Covering the greasy helical face of ZapA: mutations in a two-helix minibinder

The surface covered here is mostly helical and mostly greasy: alanines, leucines, valines and methionines, with arginines among them and a small patch of strand alongside. It belongs to the cell division protein ZapA from Gemmatimonadota, whose relatives help organize the FtsZ ring in dividing bacteria. The binder is an 82-residue minibinder whose two helices are joined by an aspartate-rich loop. Structures and binding effects alike are calculated here; nothing has been measured.

Target, ZapA: MSAKGKQSVRVKILGEEYQIRSEVSPDHTRAVAAHYDTLVRQLLATGSVLETHRAAILAALQVTSELLEARAAAEQLTSAMRALSEEVRPLLPPGKRGETPANPAS
Starting binder: SDAKADKIEAILKKMDEAAEAMEKLISAPPPDDDDDDDDDDDDIVFPFLAAALISLAAAIKKLAKEMQPLMEELQKILNEPD

Structure prediction before any mutation:
Amino acid sequence: MSAKGKQSVRVKILGEEYQIRSEVSPDHTRAVAAHYDTLVRQLLATGSVLETHRAAILAALQVTSELLEARAAAEQLTSAMRALSEEVRPLLPPGKRGETPANPAS
Amino acid sequence: SDAKADKIEAILKKMDEAAEAMEKLISAPPPDDDDDDDDDDDDIVFPFLAAALISLAAAIKKLAKEMQPLMEELQKILNEPD
Repeated sequence: MSAKGKQSVRVKILGEEYQIRSEVSPDHTRAVAAHYDTLVRQLLATGSVLETHRAAILAALQVTSELLEARAAAEQLTSAMRALSEEVRPLLPPGKRGETPANPAS
Repeated sequence: SDAKADKIEAILKKMDEAAEAMEKLISAPPPDDDDDDDDDDDDIVFPFLAAALISLAAAIKKLAKEMQPLMEELQKILNEPD
């Protein structure tokens, strides 16, 4: 129904309200905001970063690092999965391979 | 055996679908476009960007959790006697 494709969800981070535009559900957006709020509060609690803007930047860097780690692991997993699938597919009878242009492994 | 081949075929299909889905997630562009005309987004930039990154990382991790058991199950079936 919505023609906009994005909707705003009000969340609180460090006690301040923000509107986050997102195509995902409001419940998901609130959970994401709570996660970020936790990261910022943890950085402030260490005492090495006293300003909230600096803590917000460091939390964003931490989130970015988590994403890059997840992507790197996912790339390796996806490559391994594809290699295994291609290695096993010829072992099936021809009628069960889906599509195999090469000789069957009977 | 026919039962073993059926199990392998089903798992291979799931593995191919999961790999394709993960590749799309990994290749997804950042969540921004020019349709929004809000020029004064400075004070919401970090929460907005963090939300998008957290969501993408969570989706990748969730799919990875579904992919690993598929590979383990296939290897287990391959080690079964015919």

In the starting model, the binder's helix 1 runs beside target residues from Ala74 to Lys96, with acidic side chains facing Arg82, Arg89 and Lys96. Its helix 2 crosses the strand residues Ile13, Tyr18 and Ile20, then the helical residues from His28 to Tyr36 and from Val63 to Val88. This design is the first baseline. Each trial alters the current baseline, and a trial's mutations are carried forward only if it replaces that baseline.

1. Problem: The trial puts leucine in place of Ala19 and of Ile26 on helix 1, and leucine in place of Ala51 on helix 2. Ala19 touches target Arg82, Ile26 lies on Ala74 and Glu75, and Ala51 meets Ile20. What do three leucines do here?
Solution: The variant comes out ahead in the prediction and becomes the baseline, carrying all three mutations. Leu19 now reaches target Thr78 and Met81 as well as Arg82. Leu26 adds Arg71, including a hydrogen bond from its own backbone, and Leu51 settles against Val32, Ala33 and Tyr36. The likely reason is that larger greasy side chains at 19 and 51 cover more of a greasy surface, though the three are not separated.

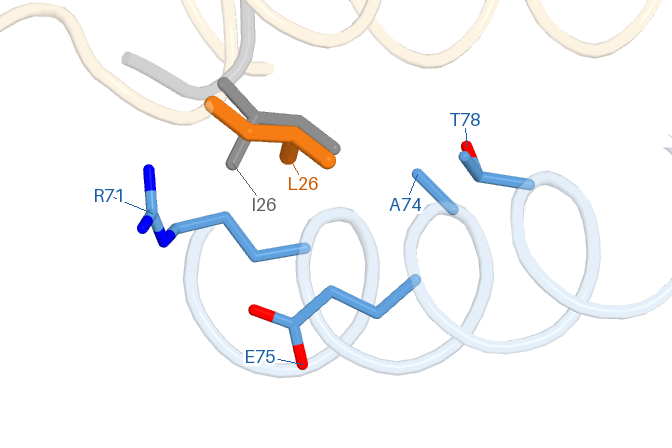
Leucine in place of the binder's Ile26, with target Arg71, Ala74, Glu75 and Thr78; the old side chain is gray, the new one orange and the target blue. Each close-up shows one of several predicted models, with close polar atoms joined by dashes; some don't hold up in repeat predictions, and the text doesn't count them.

2. Problem: Leucine takes the place of Asp2 at the start of helix 1 and of Ala57 in helix 2, and proline takes the place of Leu78 near the end of helix 2. Asp2 has no steady contact, Ala57 sits on target Leu67, and Leu78 on Val88. Can the binder accept all three?
Solution: The trial is predicted to be strongly deleterious, and the baseline stands. The model no longer places the binder reliably, so new contacts cannot be read. Proline is a poor fit inside a helix, which may contribute, but the trial does not single out a culprit.

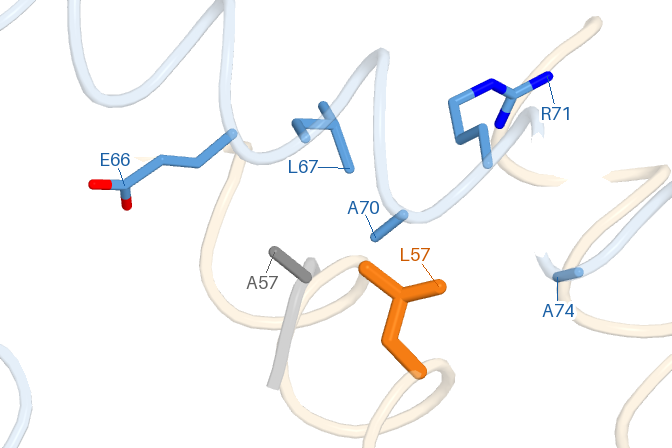
Leucine in place of the binder's Ala57, laid onto the earlier design's pose, near target Glu66, Leu67, Ala70, Arg71 and Ala74.

3. Problem: On helix 1, aspartate stands in place of Glu23 and glutamine in place of Leu25; on helix 2, arginine stands in place of Met71. Glu23 and Leu25 only graze target Arg82 and Arg71, while Met71 rests on Ala80, Met81 and Leu84. How does the added polarity fare?
Solution: This variant is expected to be a weaker binder, so the baseline is kept. Asp23 does form a salt bridge with target Arg82, but Arg71 of the binder keeps Met81, gains Leu77 and loses Ala80 and Leu84. The salt bridge between the binder's Asp16 and target Arg89 also disappears. A charged side chain probably suits this greasy patch poorly.

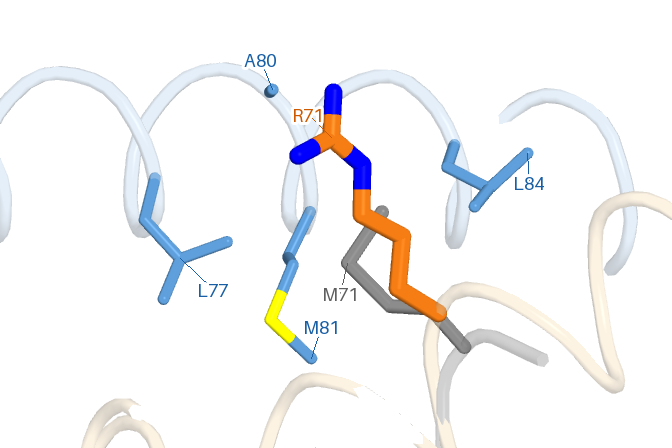
Arginine in place of the binder's Met71, beside target Leu77, Ala80, Met81 and Leu84.

4. Problem: Isoleucine replaces Met22 on helix 1, while tryptophan in place of Met67 and phenylalanine in place of Met71 alter helix 2. Met22 touches target Ala74, Met67 touches Leu77 and Met81, and Met71 touches Ala80, Met81 and Leu84. Does this surface welcome aromatic rings?
Solution: Predicted binding weakens by a large margin, and the baseline remains. The modelled placement is too uncertain to assign any new contacts. Perhaps the bulky, rigid rings fit less easily than flexible methionines, though the isoleucine could share the blame.

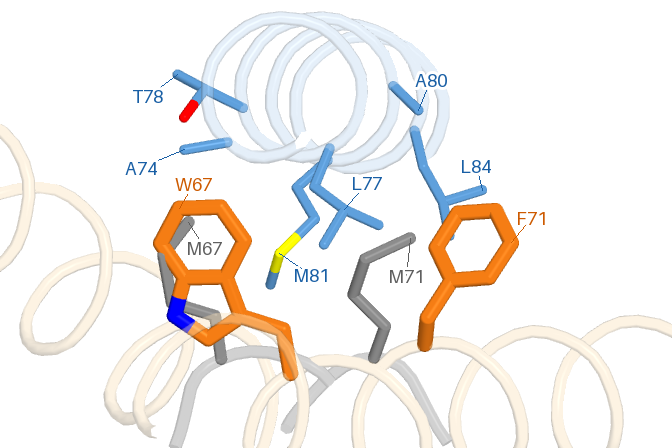
Phenylalanine in place of the binder's Met71 and tryptophan in place of Met67, with target Ala74, Leu77, Thr78, Ala80, Met81 and Leu84.

5. Problem: All three mutations fall on helix 2: arginine in place of Leu51, isoleucine in place of Ala64 and isoleucine in place of Leu70. Leu51 lies against target Val32, Ala33 and Tyr36; Ala64 and Leu70 make only light contact with Leu77 and Met81. What happens when a charge enters at 51?
Solution: The trial comes out behind in the prediction, leaving the baseline as it is. Arg51 keeps only Val32. Ile64 gains target Ala73, Ala74 and Leu77, whereas Ile70 has no steady contact. The likeliest problem is a charged group among greasy neighbors, despite the extra contact at 64.

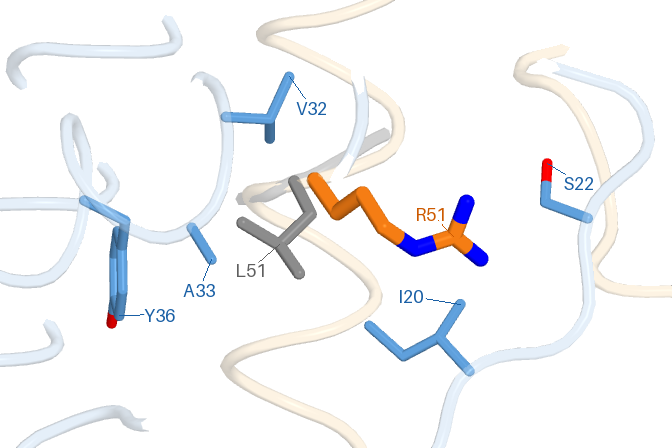
Arginine in place of the binder's Leu51, near target Ile20, Ser22, Val32, Ala33 and Tyr36.

6. Problem: Two gentler mutations on helix 2 put isoleucine in place of Leu51 and valine in place of Ile60. Leu51 touches target Val32, Ala33 and Tyr36, and Ile60 touches Ala70. Does the exact greasy shape matter?
Solution: The pair is predicted to be neutral, and the baseline does not change. Ile51 exchanges Tyr36 for Ile20 while holding Val32 and Ala33, and Val60 stays on Ala70. Both replacements remain greasy and similar in size, which probably explains the small effect.

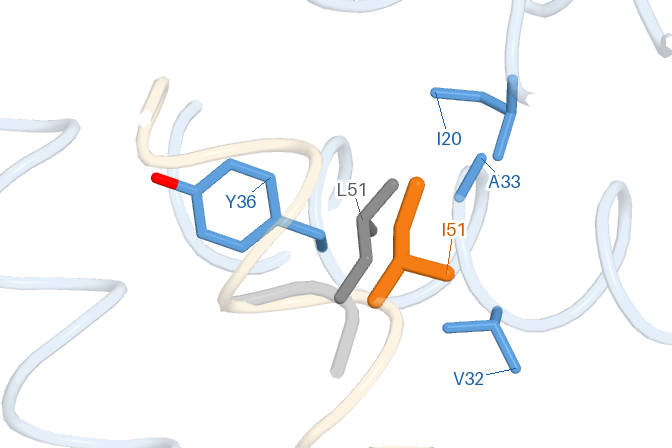
Isoleucine in place of the binder's Leu51, with target Ile20, Val32, Ala33 and Tyr36.

7. Problem: Helix 2 receives threonine in place of Ser55, threonine in place of Ala57 and histidine in place of Met71. Ser55 hydrogen-bonds to target His28, Ala57 sits on Leu67, and Met71 covers Ala80, Met81 and Leu84. Are these positions open to more polar residues?
Solution: No clear change in binding is predicted, so the baseline carries on. Thr55 keeps the hydrogen bond to His28, Thr57 keeps Leu67, and His71 loses only Ala80. Threonine shares serine's hydroxyl, which plausibly preserves the link at 55.

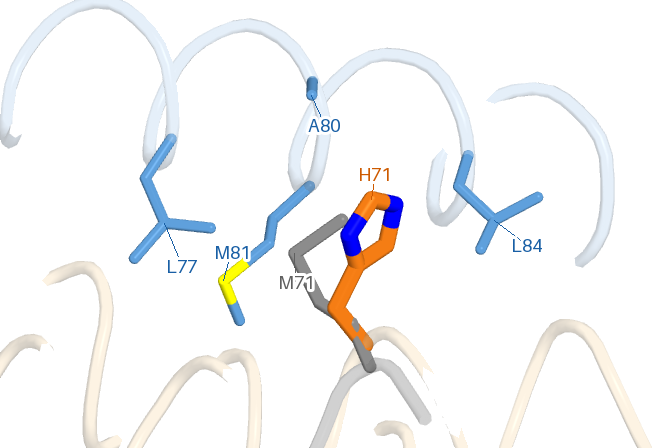
Histidine in place of the binder's Met71, beside target Leu77, Ala80, Met81 and Leu84.

8. Problem: Glutamate is placed in place of Asp2 on helix 1, with threonine in place of Phe46 and isoleucine in place of Pro47 at the start of helix 2. Asp2 has no steady contact, Phe46 lies on target Ile57 and Ala60, and Pro47 just reaches Tyr36. Is the exchange worthwhile?
Solution: The variant is expected to be a stronger binder and becomes the new baseline, with all three mutations kept. Ile47 now rests on target Ile13, Tyr18 and Tyr36, while Thr46 makes only light contacts and Glu2 none that last. The greasy isoleucine probably helps by meeting the strand patch, but its share is not isolated.

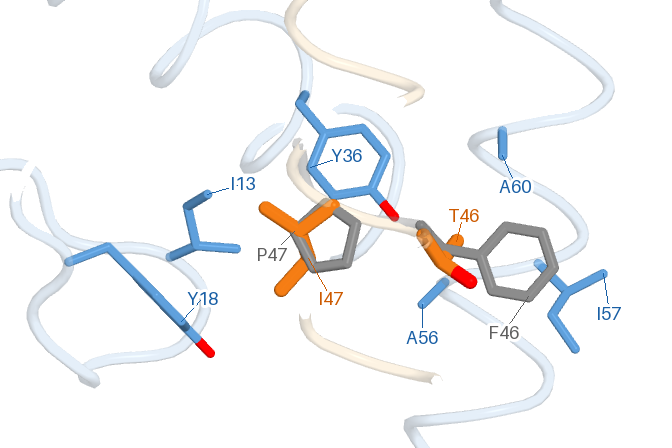
Threonine in place of the binder's Phe46 and isoleucine in place of Pro47, with target Ile13, Tyr18, Tyr36, Ala56, Ile57 and Ala60.

9. Problem: Tryptophan goes in place of Leu19 on helix 1, with leucine in place of Lys61 and isoleucine in place of Met67 on helix 2. Leu19 touches target Thr78, Met81 and Arg82, Lys61 touches Ala70, and Met67 touches Leu77 and Met81. Is more bulk and grease useful?
Solution: The trial is predicted to be deleterious by a wide margin, and the baseline is retained. Yet all three new residues keep the same target neighbors as the old ones. Small losses elsewhere, at target Ser85 and Val63, do not account for so large a drop; the contacts leave it unexplained.

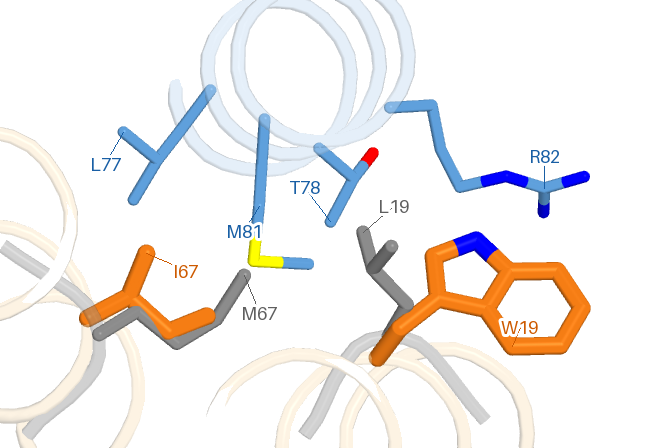
Tryptophan in place of the binder's Leu19 and isoleucine in place of Met67, near target Leu77, Thr78, Met81 and Arg82.

10. Problem: Alanine returns in place of Leu19 on helix 1, while helix 2 takes valine in place of Asp43 and methionine in place of Leu53. Leu19 covers target Thr78, Met81 and Arg82, Asp43 meets His53, and Leu53 meets Val63, Thr64 and Leu67. How much depends on these side chains?
Solution: Predicted binding stays level, and the baseline holds. Ala19 keeps only Arg82, as its smaller size would suggest, while Val43 and Met53 keep their predecessors' neighbors. Contacts gained by the binder's Leu12, Met15 and Asp16 may offset the loss at 19.

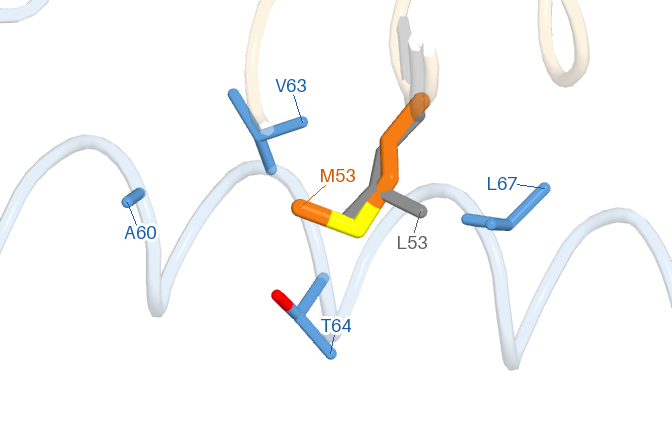
Methionine in place of the binder's Leu53, with target Ala60, Val63, Thr64 and Leu67.

11. Problem: Lysine stands in place of Asp16 on helix 1, with leucine in place of Met67 and phenylalanine in place of Leu70 on helix 2. Asp16 forms a salt bridge with target Arg89, Met67 rests on Leu77 and Met81, and Leu70 brushes Met81. What follows from reversing the charge?
Solution: The trial is predicted to weaken binding, and the baseline stays put. Lys16 has no steady target contact, while Leu67 and Phe70 touch what their predecessors did. Placing a positive charge near Arg89 invites repulsion where there was attraction, a probable but not isolated cause.

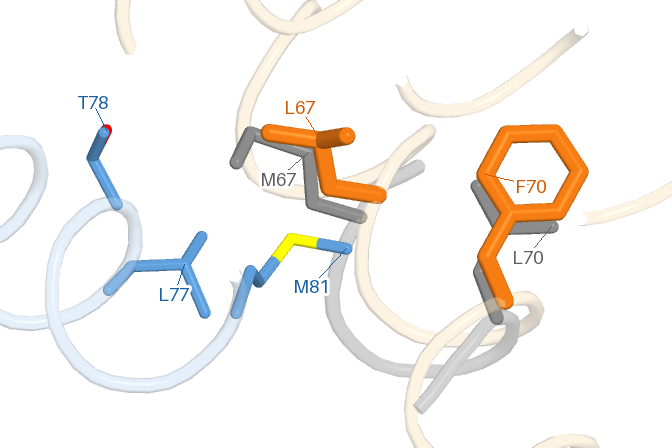
Leucine in place of the binder's Met67 and phenylalanine in place of Leu70, with target Leu77, Thr78 and Met81.

12. Problem: Helix 2 carries asparagine in place of Asp43, asparagine in place of Leu53 and tyrosine in place of Leu56. Asp43 meets target His53, Leu53 covers Val63, Thr64 and Leu67, and Leu56 sits on Leu67. Can polar groups serve here?
Solution: The prediction shows no meaningful difference, so the baseline is unchanged. Asn53 retains only Leu67 and Asn43 barely reaches His53, but Tyr56 keeps Leu67 and adds a hydrogen bond to target Arg71. That new bond may compensate for the greasy contact lost at 53.

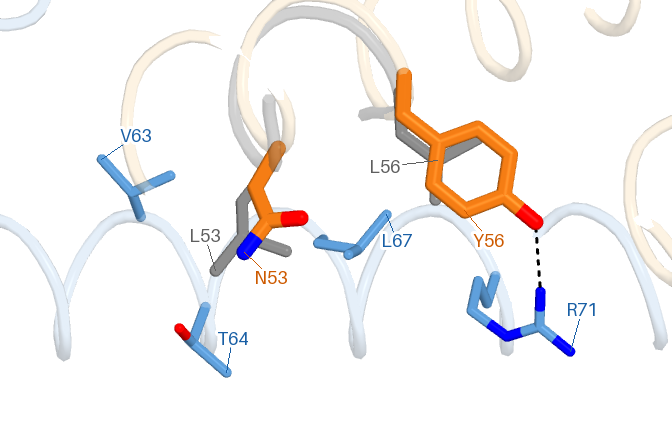
Asparagine in place of the binder's Leu53 and tyrosine in place of Leu56, near target Val63, Thr64, Leu67 and Arg71.

13. Problem: Aspartate takes the place of Ala5 on helix 1, and phenylalanine the place of Ala58 on helix 2. Ala5 touches target Lys96, and Ala58 has no steady contact. What can these two small residues give way to?
Solution: Binding is predicted to strengthen, and the pair enters the baseline. Phe58 now lies against target His28, Ala31, Val32 and His35, while Asp5 touches Leu92 and Pro93. A large aromatic side chain filling a spot that made no contact is the likelier source of the gain, though the two are untested apart.

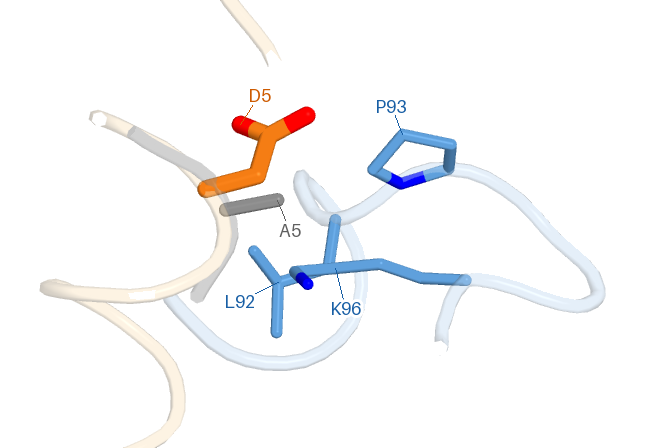
Aspartate in place of the binder's Ala5, with target Leu92, Pro93 and Lys96.

14. Problem: Helix 1 takes tryptophan in place of Leu12 and isoleucine in place of Met15, and helix 2 takes methionine in place of Leu51. Leu12 lies on target Ser85, Val88 and Arg89, Met15 on Met81 and Ser85, and Leu51 on Ile13, Ile20, Val32 and Tyr36. Does a wider reach at 12 pay?
Solution: The variant falls behind the baseline in the prediction and is not adopted. Trp12 gains hydrogen bonds with Ser85, one of them to its backbone, and also touches Leu92 and Arg97. Against that, Ile15 loses Ser85, Met51 loses Ile13 and Tyr36, and the salt bridge from the binder's Asp16 to target Arg89 is gone. That lost charge pairing may outweigh the additions.

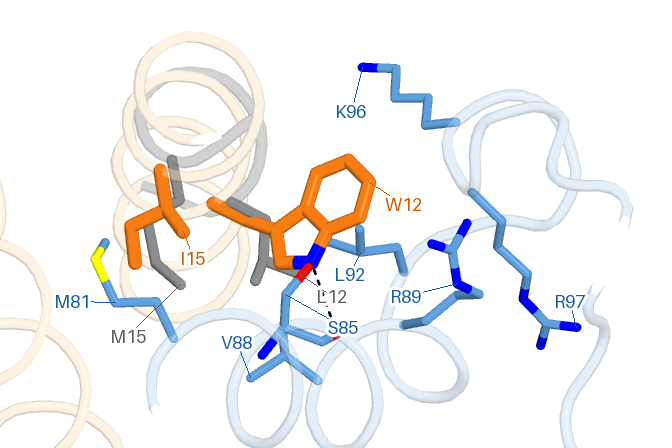
Tryptophan in place of the binder's Leu12 and isoleucine in place of Met15, with target Met81, Ser85, Val88, Arg89, Leu92, Lys96 and Arg97.

15. Problem: Helix 2 receives methionine in place of Ala50, tyrosine in place of Leu70 and tyrosine in place of Gln75. Ala50 touches target Tyr36 and Ala60, Leu70 skims Met81, and Gln75 sits on Leu84. Is there room for larger side chains?
Solution: The trial is expected to yield a weaker binder, and the baseline survives. Met50 adds Val63, and both tyrosines keep the old neighbors. The binder's Leu12 and Phe58 each lose one contact, to Val88 and Ala31, but the contacts give no clear explanation.

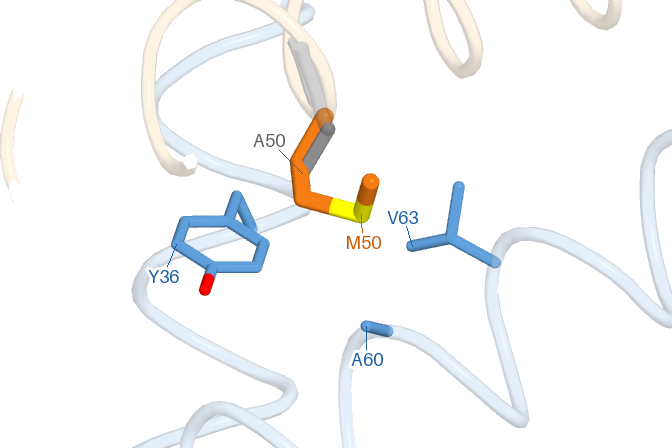
Methionine in place of the binder's Ala50, near target Tyr36, Ala60 and Val63.

16. Problem: Glutamate is put in place of Asp33 and of Asp35 in the loop, and glycine in place of Ala64 on helix 2. Neither aspartate has a steady contact, and Ala64 lightly meets target Leu77. Can a longer acid find a partner?
Solution: The mutations are predicted to be neutral, with the baseline kept. Glu33 gains a hydrogen bond to target Ser22, Glu35 finds nothing steady, and Gly64 still meets Leu77 lightly. Since the loop's charge is unchanged, a small effect is unsurprising.

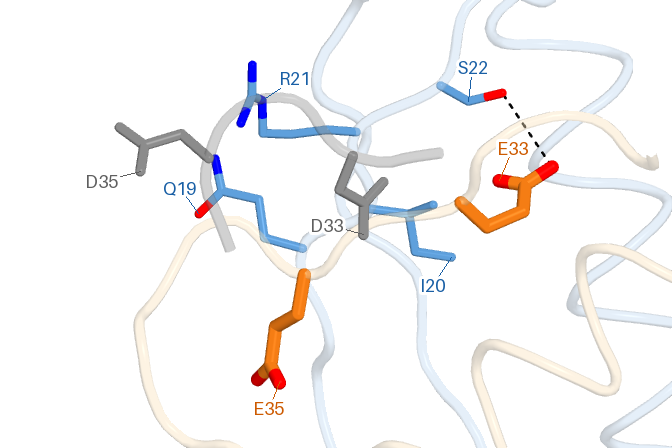
Glutamate in place of the binder's Asp33 and Asp35, the old binder laid onto the new pose, with target Gln19, Ile20, Arg21 and Ser22.

17. Problem: Glutamate again stands in place of Asp33 in the loop, joined on helix 2 by leucine in place of Asp43 and methionine in place of Phe48. The two aspartates have no steady contact, and Phe48 only skims target Ile20. Do these edges hold unused contacts?
Solution: Binding is predicted to be about level, and the baseline persists. Leu43 now touches target His53, and Met48 touches Tyr18 and Ile20, but Glu33 makes no steady contact this time. The added greasy contacts at the rim seem to be worth little.

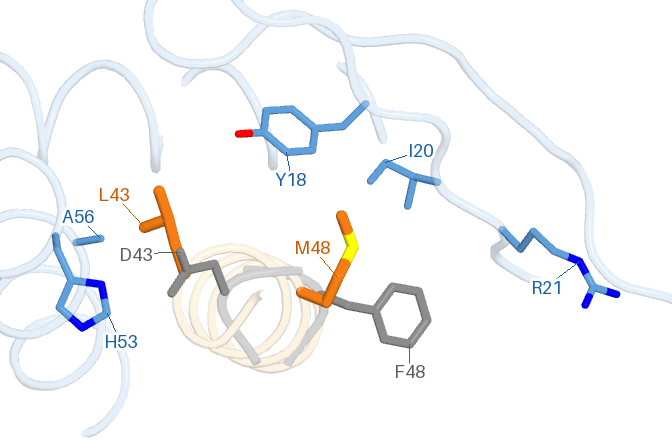
Methionine in place of the binder's Phe48 and leucine in place of Asp43, with target Tyr18, Ile20, Arg21, His53 and Ala56.

18. Problem: Alanine goes in place of Glu17 on helix 1, proline in place of Asp34 in the loop and methionine in place of Phe48 on helix 2. Glu17 and Asp34 touch nothing steadily, and Phe48 grazes target Ile20. Do they matter to binding?
Solution: The prediction registers no real change, so the baseline stays. Met48 rests more firmly on Ile20, while Ala17 and Pro34 remain without steady contacts. Two of the three sites lie off the interface, which fits the muted result.

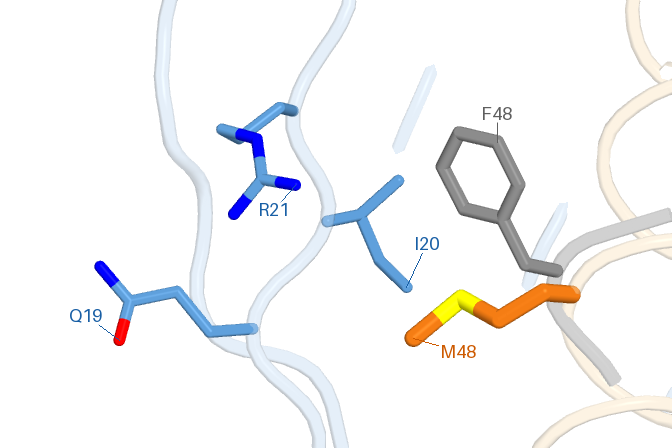
Methionine in place of the binder's Phe48, near target Gln19, Ile20 and Arg21.

The overall best is therefore the baseline set in trial 13, predicted to be a far stronger binder than the start. It carries Glu2, Asp5, Leu19, Leu26, Thr46, Ile47, Leu51 and Phe58.

Final binder: SEAKDDKIEAILKKMDEALEAMEKLLSAPPPDDDDDDDDDDDDIVTIFLALALISLAFAIKKLAKEMQPLMEELQKILNEPD

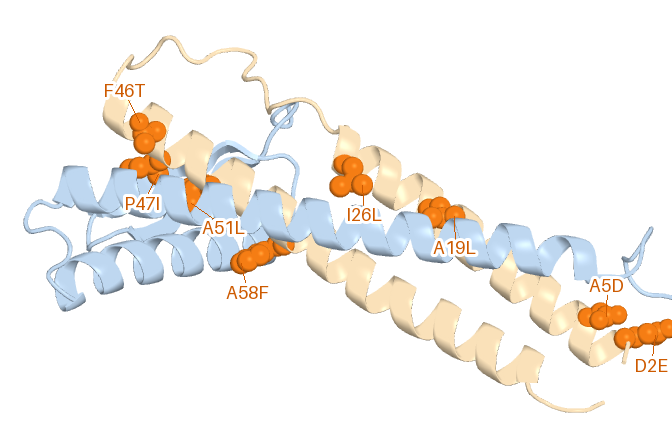
The whole final complex, with the target pale blue, the binder pale orange and the side chains that differ from the start shown as orange spheres.

What does this target want from a binder? The predictions favor greasy side chains along helix 2. Position 47 suits isoleucine against Ile13, Tyr18 and Tyr36, and position 58 suits phenylalanine against His28, Ala31, Val32 and His35, though each arrived with other mutations. At 51, leucine or isoleucine serves, while the trials with arginine or methionine fall behind. Methionine is the safest choice at 67 and 71: every trial changing 67 loses ground, and at 71 only histidine holds level. On helix 1, the predictions favor acids facing the target's basic residues, above all Asp16 opposite Arg89. Leucine at 19 belongs to a favorable set, yet alanine there costs nothing visible in its own trial. What to avoid is charge within the greasy center, proline late in helix 2, and extra bulk at 12, 19, 50 or 67, all with the caution that these mutations were tried only in company. The loop and the rim positions 43 and 48 tolerate change but offer little predicted gain.